# Fitting a nanobody to the helical face of exodeoxyribonuclease 7 small subunit

The chemical problem here is how to grip a surface that is mostly polar and strongly acidic. The target, the small subunit of exodeoxyribonuclease 7 from Alphaproteobacteria, presents helices lined with glutamates and glutamines, with a few methionines and isoleucines among them. A binder has to compensate for the water it strips from those polar groups while finding enough nonpolar surface to pack against.

Target sequence: MSDQTEMEKEISQMSFEQALEALEEIVDSLESGNVALEQSIQIYQRGNLLRLHCEAKLKDAQSKIEKITGEGDGGAGDGGAGDGENPGTEPLDIG

Starting nanobody (VHH): EVQLVESGGGLVQAGGSLRLSCVASGIDIRHNALAWYRQPPGNERDWVATIQGRVLNYADSVKGRFTVSRDNAKNTLYLQMNSLEPEDTATYYCWDYNIRIWGQGTLVTVSS

Predicted starting complex, target first:
Amino acid sequence: MSDQTEMEKEISQMSFEQALEALEEIVDSLESGNVALEQSIQIYQRGNLLRLHCEAKLKDAQSKIEKITGEGDGGAGDGGAGDGENPGTEPLDIG
Amino acid sequence: EVQLVESGGGLVQAGGSLRLSCVASGIDIRHNALAWYRQPPGNERDWVATIQGRVLNYADSVKGRFTVSRDNAKNTLYLQMNSLEPEDTATYYCWDYNIRIWGQGTLVTVSS
């Protein structure tokens, strides 16, 4: 419980790039197969928190892009290109 | 028995340097995420730096002045502190995220 709080406080201070690099290191460690089961569980927990942090940073950046372009404005939350609803076209919107 | 023992603290003038050590016994720290925290007098413990594999991360307040490192052969975590400021005065603790153990701490006092 308290150890998760410390890890969350540390990770919350990371940039996207720092968290991504740390996550990649964890993946490499788990793929090596040299980590004991107990250590793997702890490393996996840290990896999951790093992944969530990266996802939060990406979602925030996506929201800012949609706000700038107007693609997320109103019902345009699905304004991402390449979905099945606007095939072959990207909405041009007045910011 | 599993222990983390910090050492290297002391009194230093502003602008000076210290190197802290955290010796681990009873565990292999090679694969663990390890950190330094500090507790200024009368305040909560604050995160200082973390080493995870080859990835190093620092709190903004210490970036460029502090360096965390690890010697796996000696099972020891280090914190090199340069350009020390009075605001760095604190008890410094070693923390292992995997086994969730604190060391006893080592006091660093930075005088003007």
């Amino acid at each position: 419980m308290s150890d998760q709080t410390e890890m969350e406080k540390e990770i919350s201070q990371m940039s996207f790039e720092q968290a991504l690099e740390a996550l990649e290191e964890i993946v490499d460690s788990l793929e090596s197969g040299n980590v004991a089961l107990e250590q793997s569980i702890q490393i996996y927990q840290r990896g999951n928190l790093l992944r969530l942090h990266c996802e939060a940073k990406l979602k925030d950046a996506q929201s800012k892009i949609e706000k700038i372009t107007g693609e997320g404005d109103g019902g345009a939350g699905d304004g991402g290109a390449g979905d099945g609803e606007n095939p072959g076209t990207e909405p041009l919107d007045i910011g | 028995e599993v222990q983390l023992v910090e050492s290297g603290g002391g009194l230093v003038q502003a602008g000076g340097s210290l190197r802290l050590s955290c010796v681990a016994s009873g565990i292999d720290i090679r694969h663990n995420a390890l950190a330094w925290y500090r507790q200024p007098p009368g305040n909560e413990r604050d995160w200082v730096a973390t080493i995870q594999g080859r990835v190093l991360n620092y709190a903004d307040s210490v970036k460029g002045r502090f360096t965390v490192s690890r010697d796996n052969a000696k099972n020891t975590l280090y914190l090199q502190m340069n350009s020390l400021e009075p605001e760095d005065t604190a008890t410094y603790y070693c923390w292992d995220y995997n086994i969730r153990i604190w060391g006893q701490g080592t006091l660093v006092t930075v005088s003007s």

All structures and binding effects described here are inferred by computation, not observed in experiments. Numbering runs sequentially along each chain, without an antibody numbering scheme. Each step makes substitutions in the reference, the best nanobody up to that point, and is compared with it.

## The CDR loops along the helices

Step 1 changes Asn32 to Asp in CDR1 and Arg100 to His in CDR3, and computed binding goes up. Position 32 gives up its hydrogen bond to the target's Gln39. His100 trades a salt bridge with target Asp3 for hydrogen bonds and packing with both Asp3 and Gln42. The binder's framework residues Glu44 and Arg45 also engage target Lys9, so the gain may be spread across the interface. Both substitutions enter the reference.

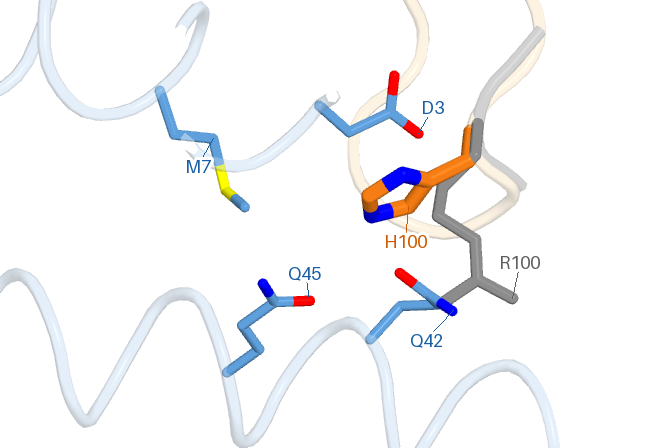
Arg100 to His near target Asp3 and Gln42, with the old binder laid onto the new pose, the old side chain gray, the new one orange and target residues blue. In every panel, a dashed line is a polar contact in that particular model; the discussion ignores those that don't recur across predictions.

Step 2, Val55 to Tyr in CDR2 with Ile99 to Val in CDR3, scores far below the reference. Val55 normally rests against target Glu21 and Glu25, and Ile99 against Gln39. A bulky ring might crowd the first site, but the variant has no reliable pose to confirm that.

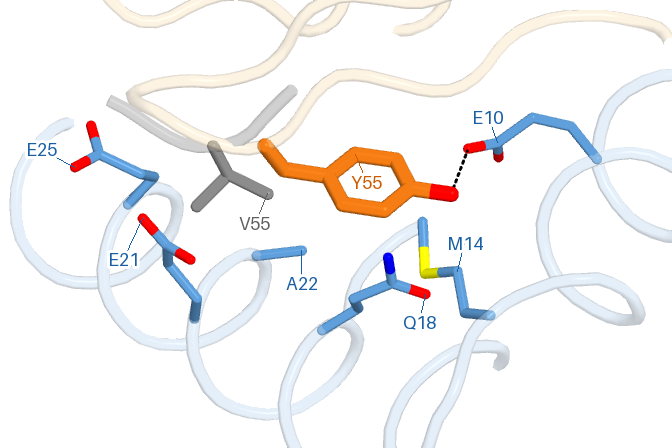
Val55 to Tyr near target Glu21, Ala22 and Glu25.

With Gly53 to Gln in CDR2 and Tyr97 to His in CDR3, step 3 is less likely to bind, by the model. Gly53 only grazes target Glu25, whereas Tyr97 lies against Met7, Glu10 and Arg46 and hydrogen-bonds to Glu10. The shorter histidine may be unable to do both jobs, although the new pose is too uncertain to tell.

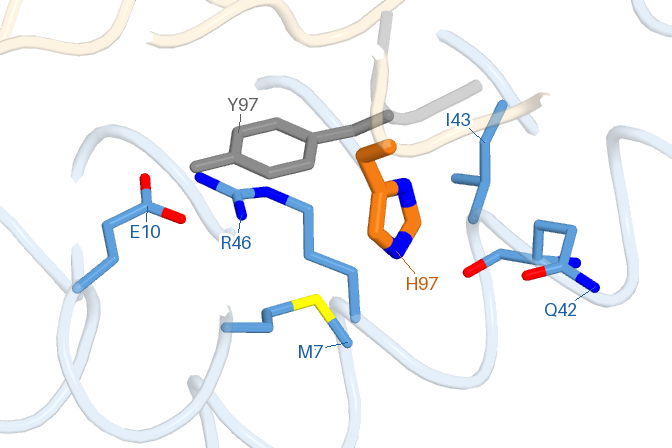
Tyr97 to His near target Met7, Glu10 and Arg46.

Step 4 pairs His31 to Tyr in CDR1 with Gln52 to His in CDR2, and is predicted to stabilize the complex. His31 hardly reaches target Ser29, while Tyr31 packs against Asn34 in a target loop. His52 gives up the glutamine's hydrogen bonds to the target's Ala22 backbone and Arg46, and lies against Glu25 and Ile26. Ring packing may outweigh those lost bonds. Both substitutions are carried forward.

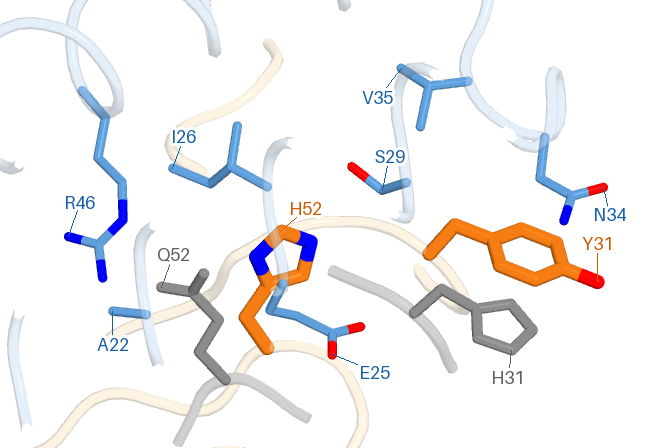
Gln52 to His and His31 to Tyr near target Glu25, Ile26 and Asn34.

## CDR3 and the region from Asp3 to Gln45

Computed binding goes down in step 5, which combines Gly53 to Arg and His100 to Arg. Arg53 forms a salt bridge with target Glu25. Arg100 turns the histidine's hydrogen bond with Asp3 into a salt bridge and hydrogen-bonds to Gln42 and Gln45. These attractive contacts do not explain the decline. Possible costs are the loss of glycine's backbone freedom and of packing between binder Trp95 and target Glu6.

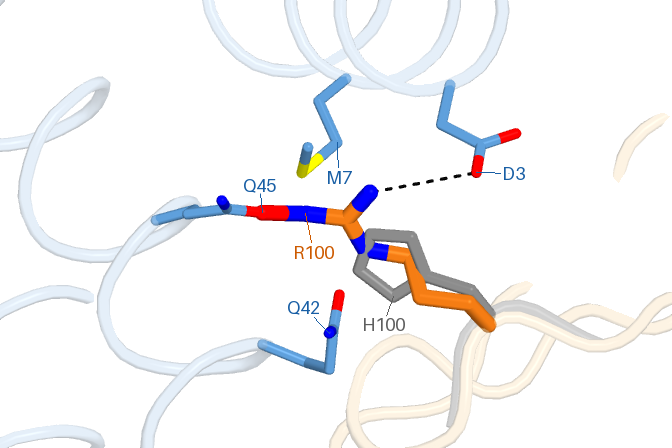
His100 to Arg near target Asp3, Gln42 and Gln45.

Step 6, Ala33 to Pro in CDR1 with His100 to Arg, is predicted to weaken binding greatly. Pro33 packs on target Arg46, which alanine only brushes, and Arg100 again pairs with Asp3. However, binder Trp95 leaves target Glu6 and Met7, and Tyr97 leaves Arg46. Proline's rigid ring may disturb the seating of the neighboring CDR3.

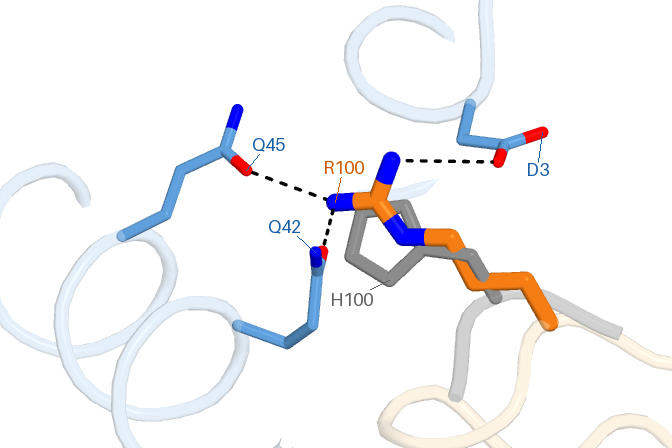
His100 to Arg beside target Asp3, Gln42 and Gln45.

Asp32 to Ile and Gly53 to Arg make up step 7, which scores far below the reference. Ile32 reaches target Gln39, where aspartate has no lasting contact, and Arg53 spreads over Glu25, Asp28 and Ser29, forming a salt bridge with Glu25. Meanwhile binder Ile99 loses Gln39 and Trp95 loses Met7. The new contacts seem to come at the expense of established ones.

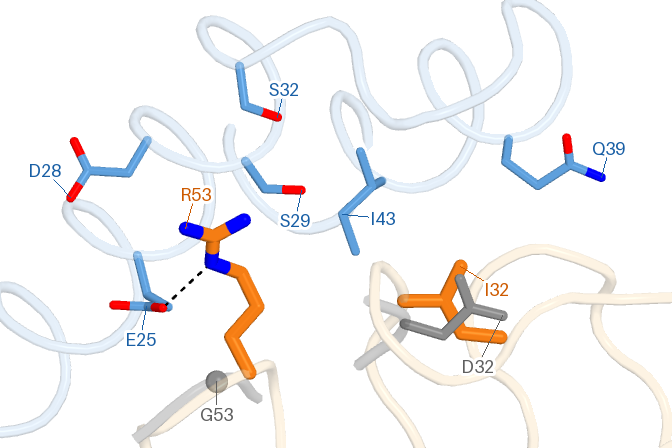
Gly53 to Arg and Asp32 to Ile near target Glu25, Asp28, Ser29 and Gln39.

In step 8, Asp32 to Ile joins His100 to Arg, and the variant is much less likely to bind, by the model. No dependable pose emerges, so the fate of position 100's contacts with target Asp3 and Gln42 is unknown. Isoleucine may suit position 32 poorly, but neither step that includes it isolates it.

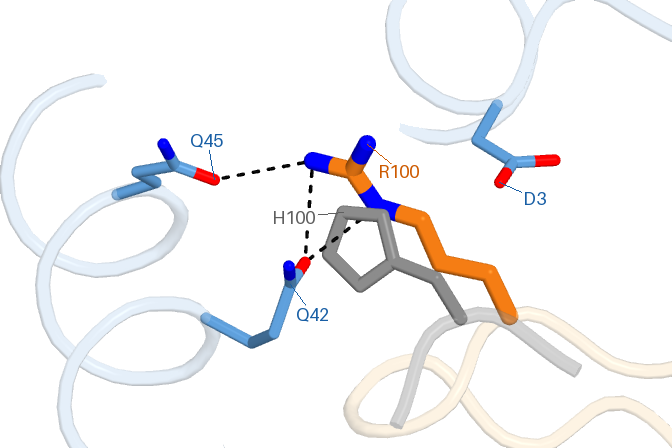
His100 to Arg with target Asp3, Gln42 and Gln45.

Step 9 takes Asn98 to Ala in CDR3 and His100 to Arg, and is predicted to destabilize the complex. Ala98 keeps the asparagine's packing on target Gln39 and Ile43, while Arg100 engages Asp3, Gln42 and Gln45. Neither local picture accounts for the drop, though binder Trp95 again comes away from target Glu6 and Met7.

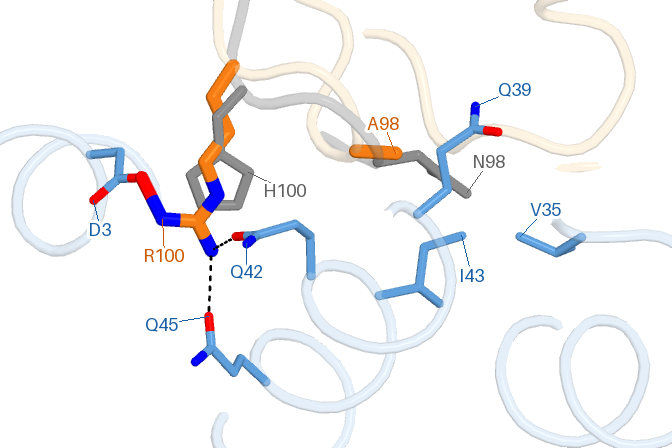
His100 to Arg and Asn98 to Ala near target Asp3, Gln39, Gln42 and Ile43.

For step 10, Asp32 to Ile with Ala33 to Pro, computed binding goes down. Ile32 only skims target Gln39 and Ile43, and Pro33 presses more closely than alanine on Ile43 and Arg46. Elsewhere, binder Asn57, Trp95 and Asn98 lose their packing on target Met14, Met7 and Ile43, respectively. Giving up those nonpolar partners may cost more than CDR1 gains.

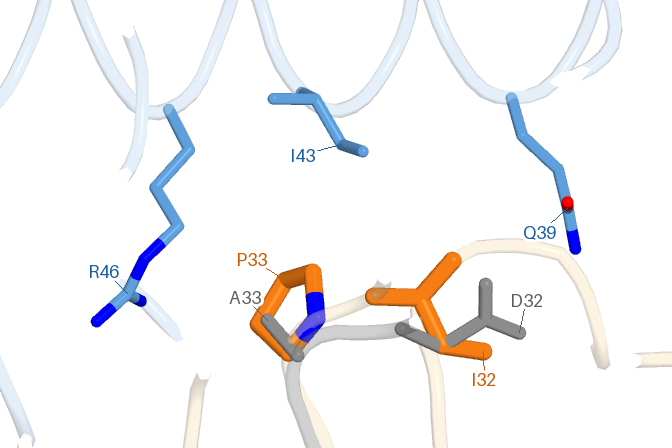
Ala33 to Pro and Asp32 to Ile near target Gln39, Ile43 and Arg46.

Step 11 combines Ile99 to Thr with His100 to Arg and scores above the reference. Threonine, branched like isoleucine but smaller and more polar, still packs on target Gln39. Arg100 forms the Asp3 salt bridge and hydrogen-bonds to Gln42 and Gln45, this time including the Gln42 backbone. Binder Tyr97 loses target Met7, but Trp95 keeps its contacts. Given its earlier appearances, the arginine's value seems to depend on its surroundings. The pair joins the reference, restoring the starting residue at position 100.

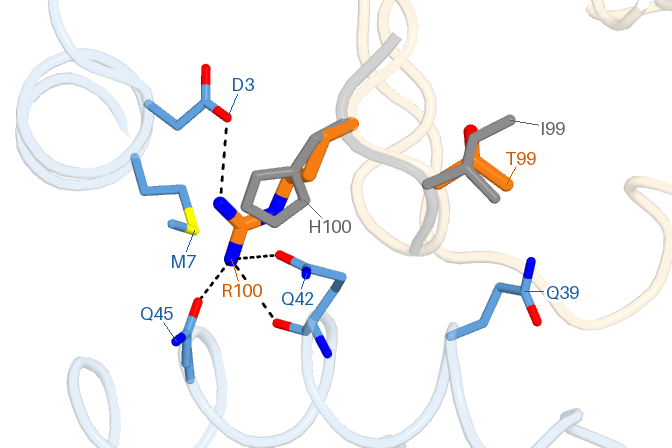
His100 to Arg and Ile99 to Thr near target Asp3, Gln39, Gln42 and Gln45.

## Aromatic packing and the edges of the interface

Step 12, Trp95 to Arg in CDR3 with Asn98 to Gln, is predicted to destabilize the complex severely. Gln98 retains packing on target Gln39 and Ile43. Arg95 gains a salt bridge with Asp3 but gives up the indole's broad contact with Asp3, Glu6 and Met7. Binder Arg45 also loses its salt bridge to target Glu6. An ion pair is probably a poor exchange for that flat surface.

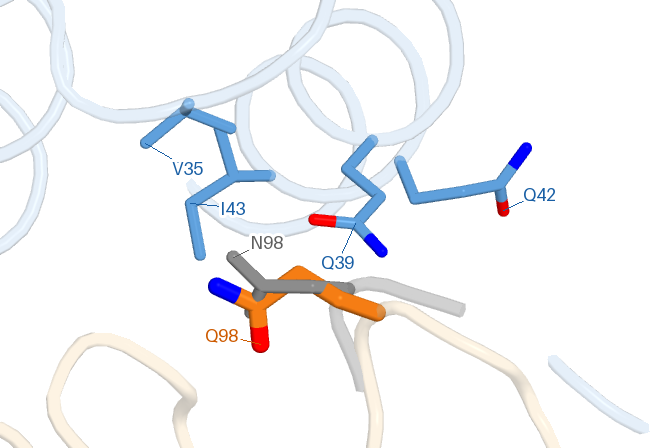
Asn98 to Gln near target Gln39 and Ile43.

With Tyr31 to Ser and Val55 to His in step 13, computed binding goes down sharply. Ser31 no longer packs on target Asn34. His55 keeps valine's contacts with Glu21 and Glu25 and adds a hydrogen bond to Glu25, yet binder Asn57 loses target Met14 and Arg45 loses its Glu6 salt bridge. As in step 2, a ring at position 55 may be hard to accommodate.

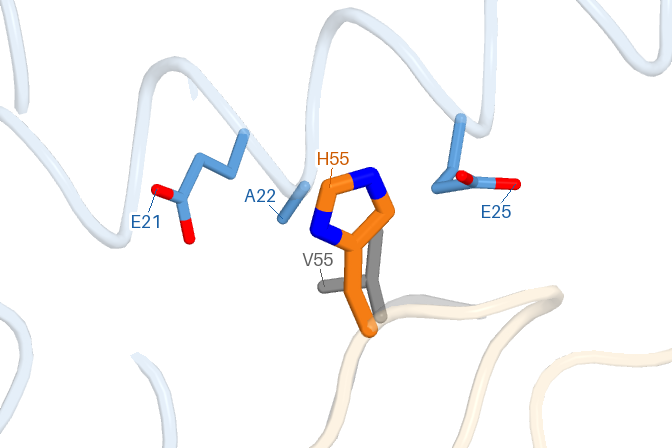
Val55 to His near target Glu21, Ala22 and Glu25.

Step 14 makes Tyr31 to Asn and, in CDR2, Thr50 to Ser, and scores about level with the reference, which stays unchanged. Asn31 makes only glancing contact with target Ser29 and Asn34. Ser50 loses threonine's packing on Glu10 but preserves the hydrogen bond, and binder Tyr97 regains target Met7. This suggests that the ring at position 31 is dispensable and that a hydroxyl can suffice at position 50.

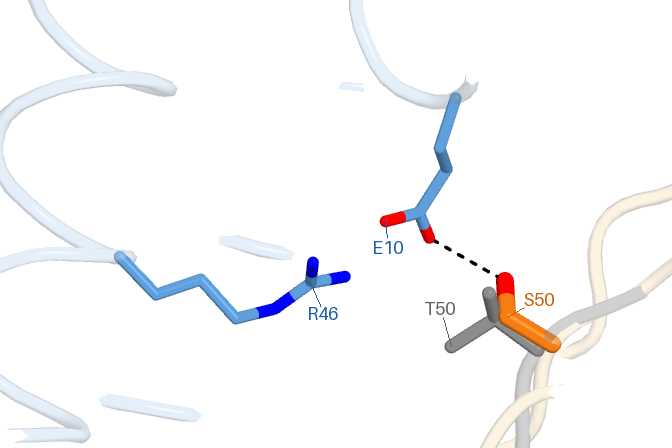
Thr50 to Ser near target Glu10 and Arg46.

Ala59 to Pro in CDR2 and Thr99 to Asn, in step 15, are predicted to weaken binding greatly. Position 59 remains at the fringe of target Gln13, and Asn99 swaps packing on Gln39 for a hydrogen bond. Binder Trp95 loses target Glu6 and Met7, and Trp47 loses Lys9. Either substitution could be shifting the nanobody enough to loosen these tryptophans.

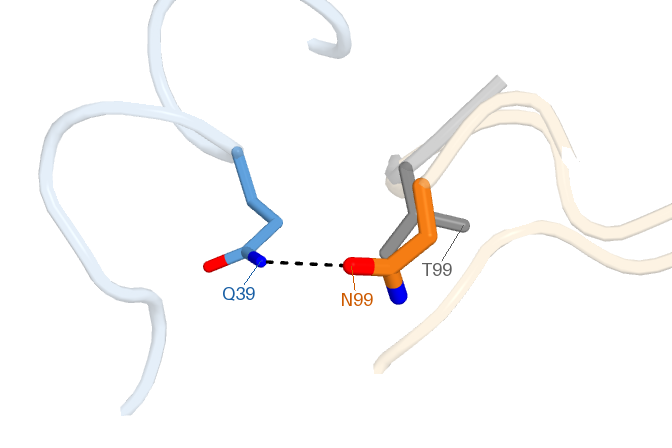
Thr99 to Asn beside target Gln39.

## Charged positions across the interface

Step 16, Ala59 to Leu with Arg100 to Gln, scores below the reference. Leu59 gets no more purchase on target Gln13 than alanine does. Gln100 still packs on Asp3 and Gln42 and hydrogen-bonds to Gln42, but the salt bridge and the bonds to Gln45 and the Gln42 backbone disappear. In this setting, the shorter, neutral amide appears unable to replace a guanidinium group.

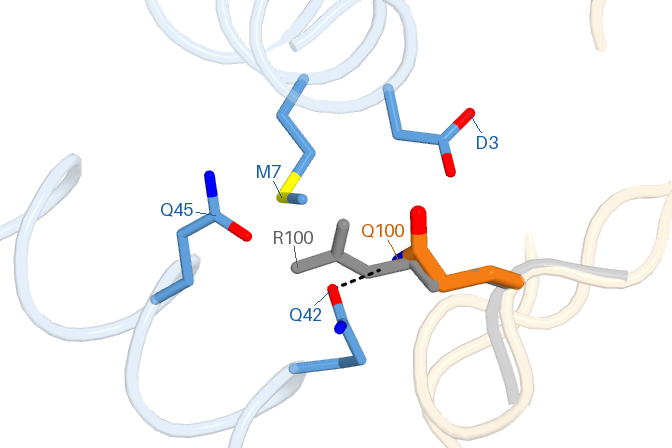
Arg100 to Gln near target Asp3, Gln42 and Gln45.

Step 17 introduces Tyr97 to Asp and Asn98 to Asp, and the result is far less likely to bind, by the model. Tyrosine's hydrogen bond to target Glu10 and its packing on Glu10 and Arg46 are at stake, as is Asn98's contact with Gln39 and Ile43. Repulsion from the acidic target is plausible, but there is no trustworthy pose to inspect.

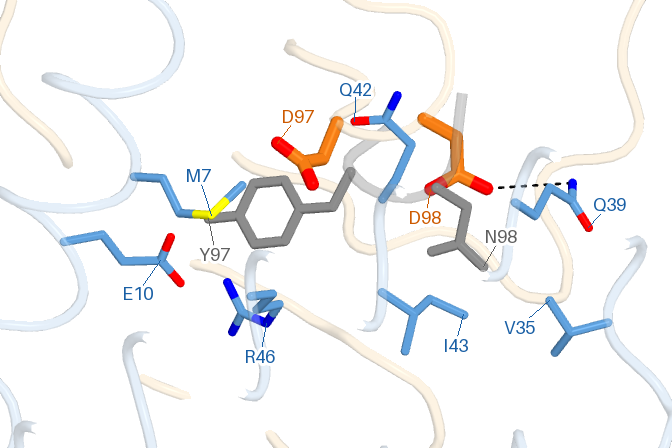
Tyr97 to Asp and Asn98 to Asp near target Glu10, Gln39, Ile43 and Arg46.

In step 18, Thr50 to Tyr and Arg100 to Asp score far below the reference. The pose is again unresolved, so any explanation is tentative. Tyrosine may be too large for threonine's place against target Glu10, and aspartate would put a negative charge where arginine pairs with Asp3.

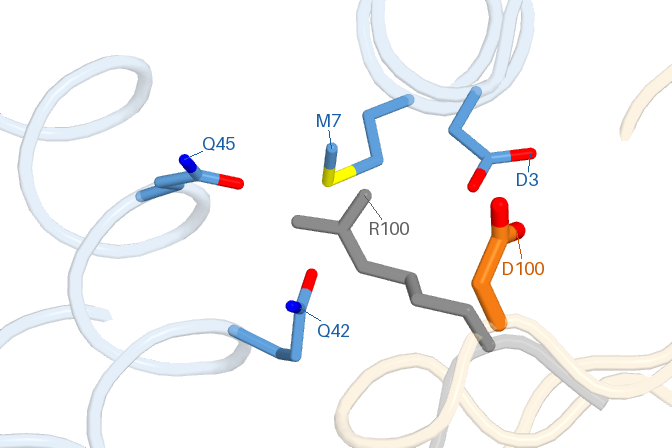
Arg100 to Asp, with the variant laid onto the earlier design's pose, near target Asp3, Gln42 and Gln45.

## The interface as a whole

The best design overall comes from step 11. It differs from the start by His31 to Tyr, Asn32 to Asp, Gln52 to His and Ile99 to Thr, scores far above it, and has a confidently predicted interface.

Final nanobody: EVQLVESGGGLVQAGGSLRLSCVASGIDIRYDALAWYRQPPGNERDWVATIHGRVLNYADSVKGRFTVSRDNAKNTLYLQMNSLEPEDTATYYCWDYNTRIWGQGTLVTVSS

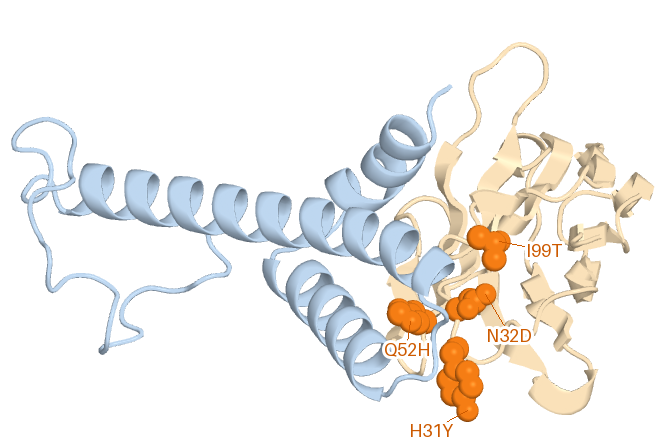
The whole final complex, with the target pale blue, the binder pale orange and side chains that differ from the start as orange spheres.

The predictions favor broad aromatic contact with the target's N-terminal helix. Binder Trp95 covers target Asp3, Glu6 and Met7, and every step that loses part of this packing scores lower. Tyr97 spans target Glu10 and Arg46, while framework residues Tyr37, Arg45, Trp47 and Trp102 support the stretch from Glu6 to Gln13.

Around that core, the model prefers a small hydroxyl side chain at binder position 50 for target Glu10, histidine at 52 against Glu25 and Ile26, and compact residues at 53 and 55. In CDR3 it favors Asn98 and Thr99 against target Gln39, with Arg100 linking Asp3 to Gln42 and Gln45. Position 31 looks more tolerant.

The predictions argue against acids at binder positions 97, 98 and 100, rings at 50 and 55, proline at 33 and 59, and isoleucine at 32, although each was tried only alongside another substitution. Even on this acidic target, an added salt bridge or hydrogen bond is not predicted to pay off when Trp95's packing is lost with it.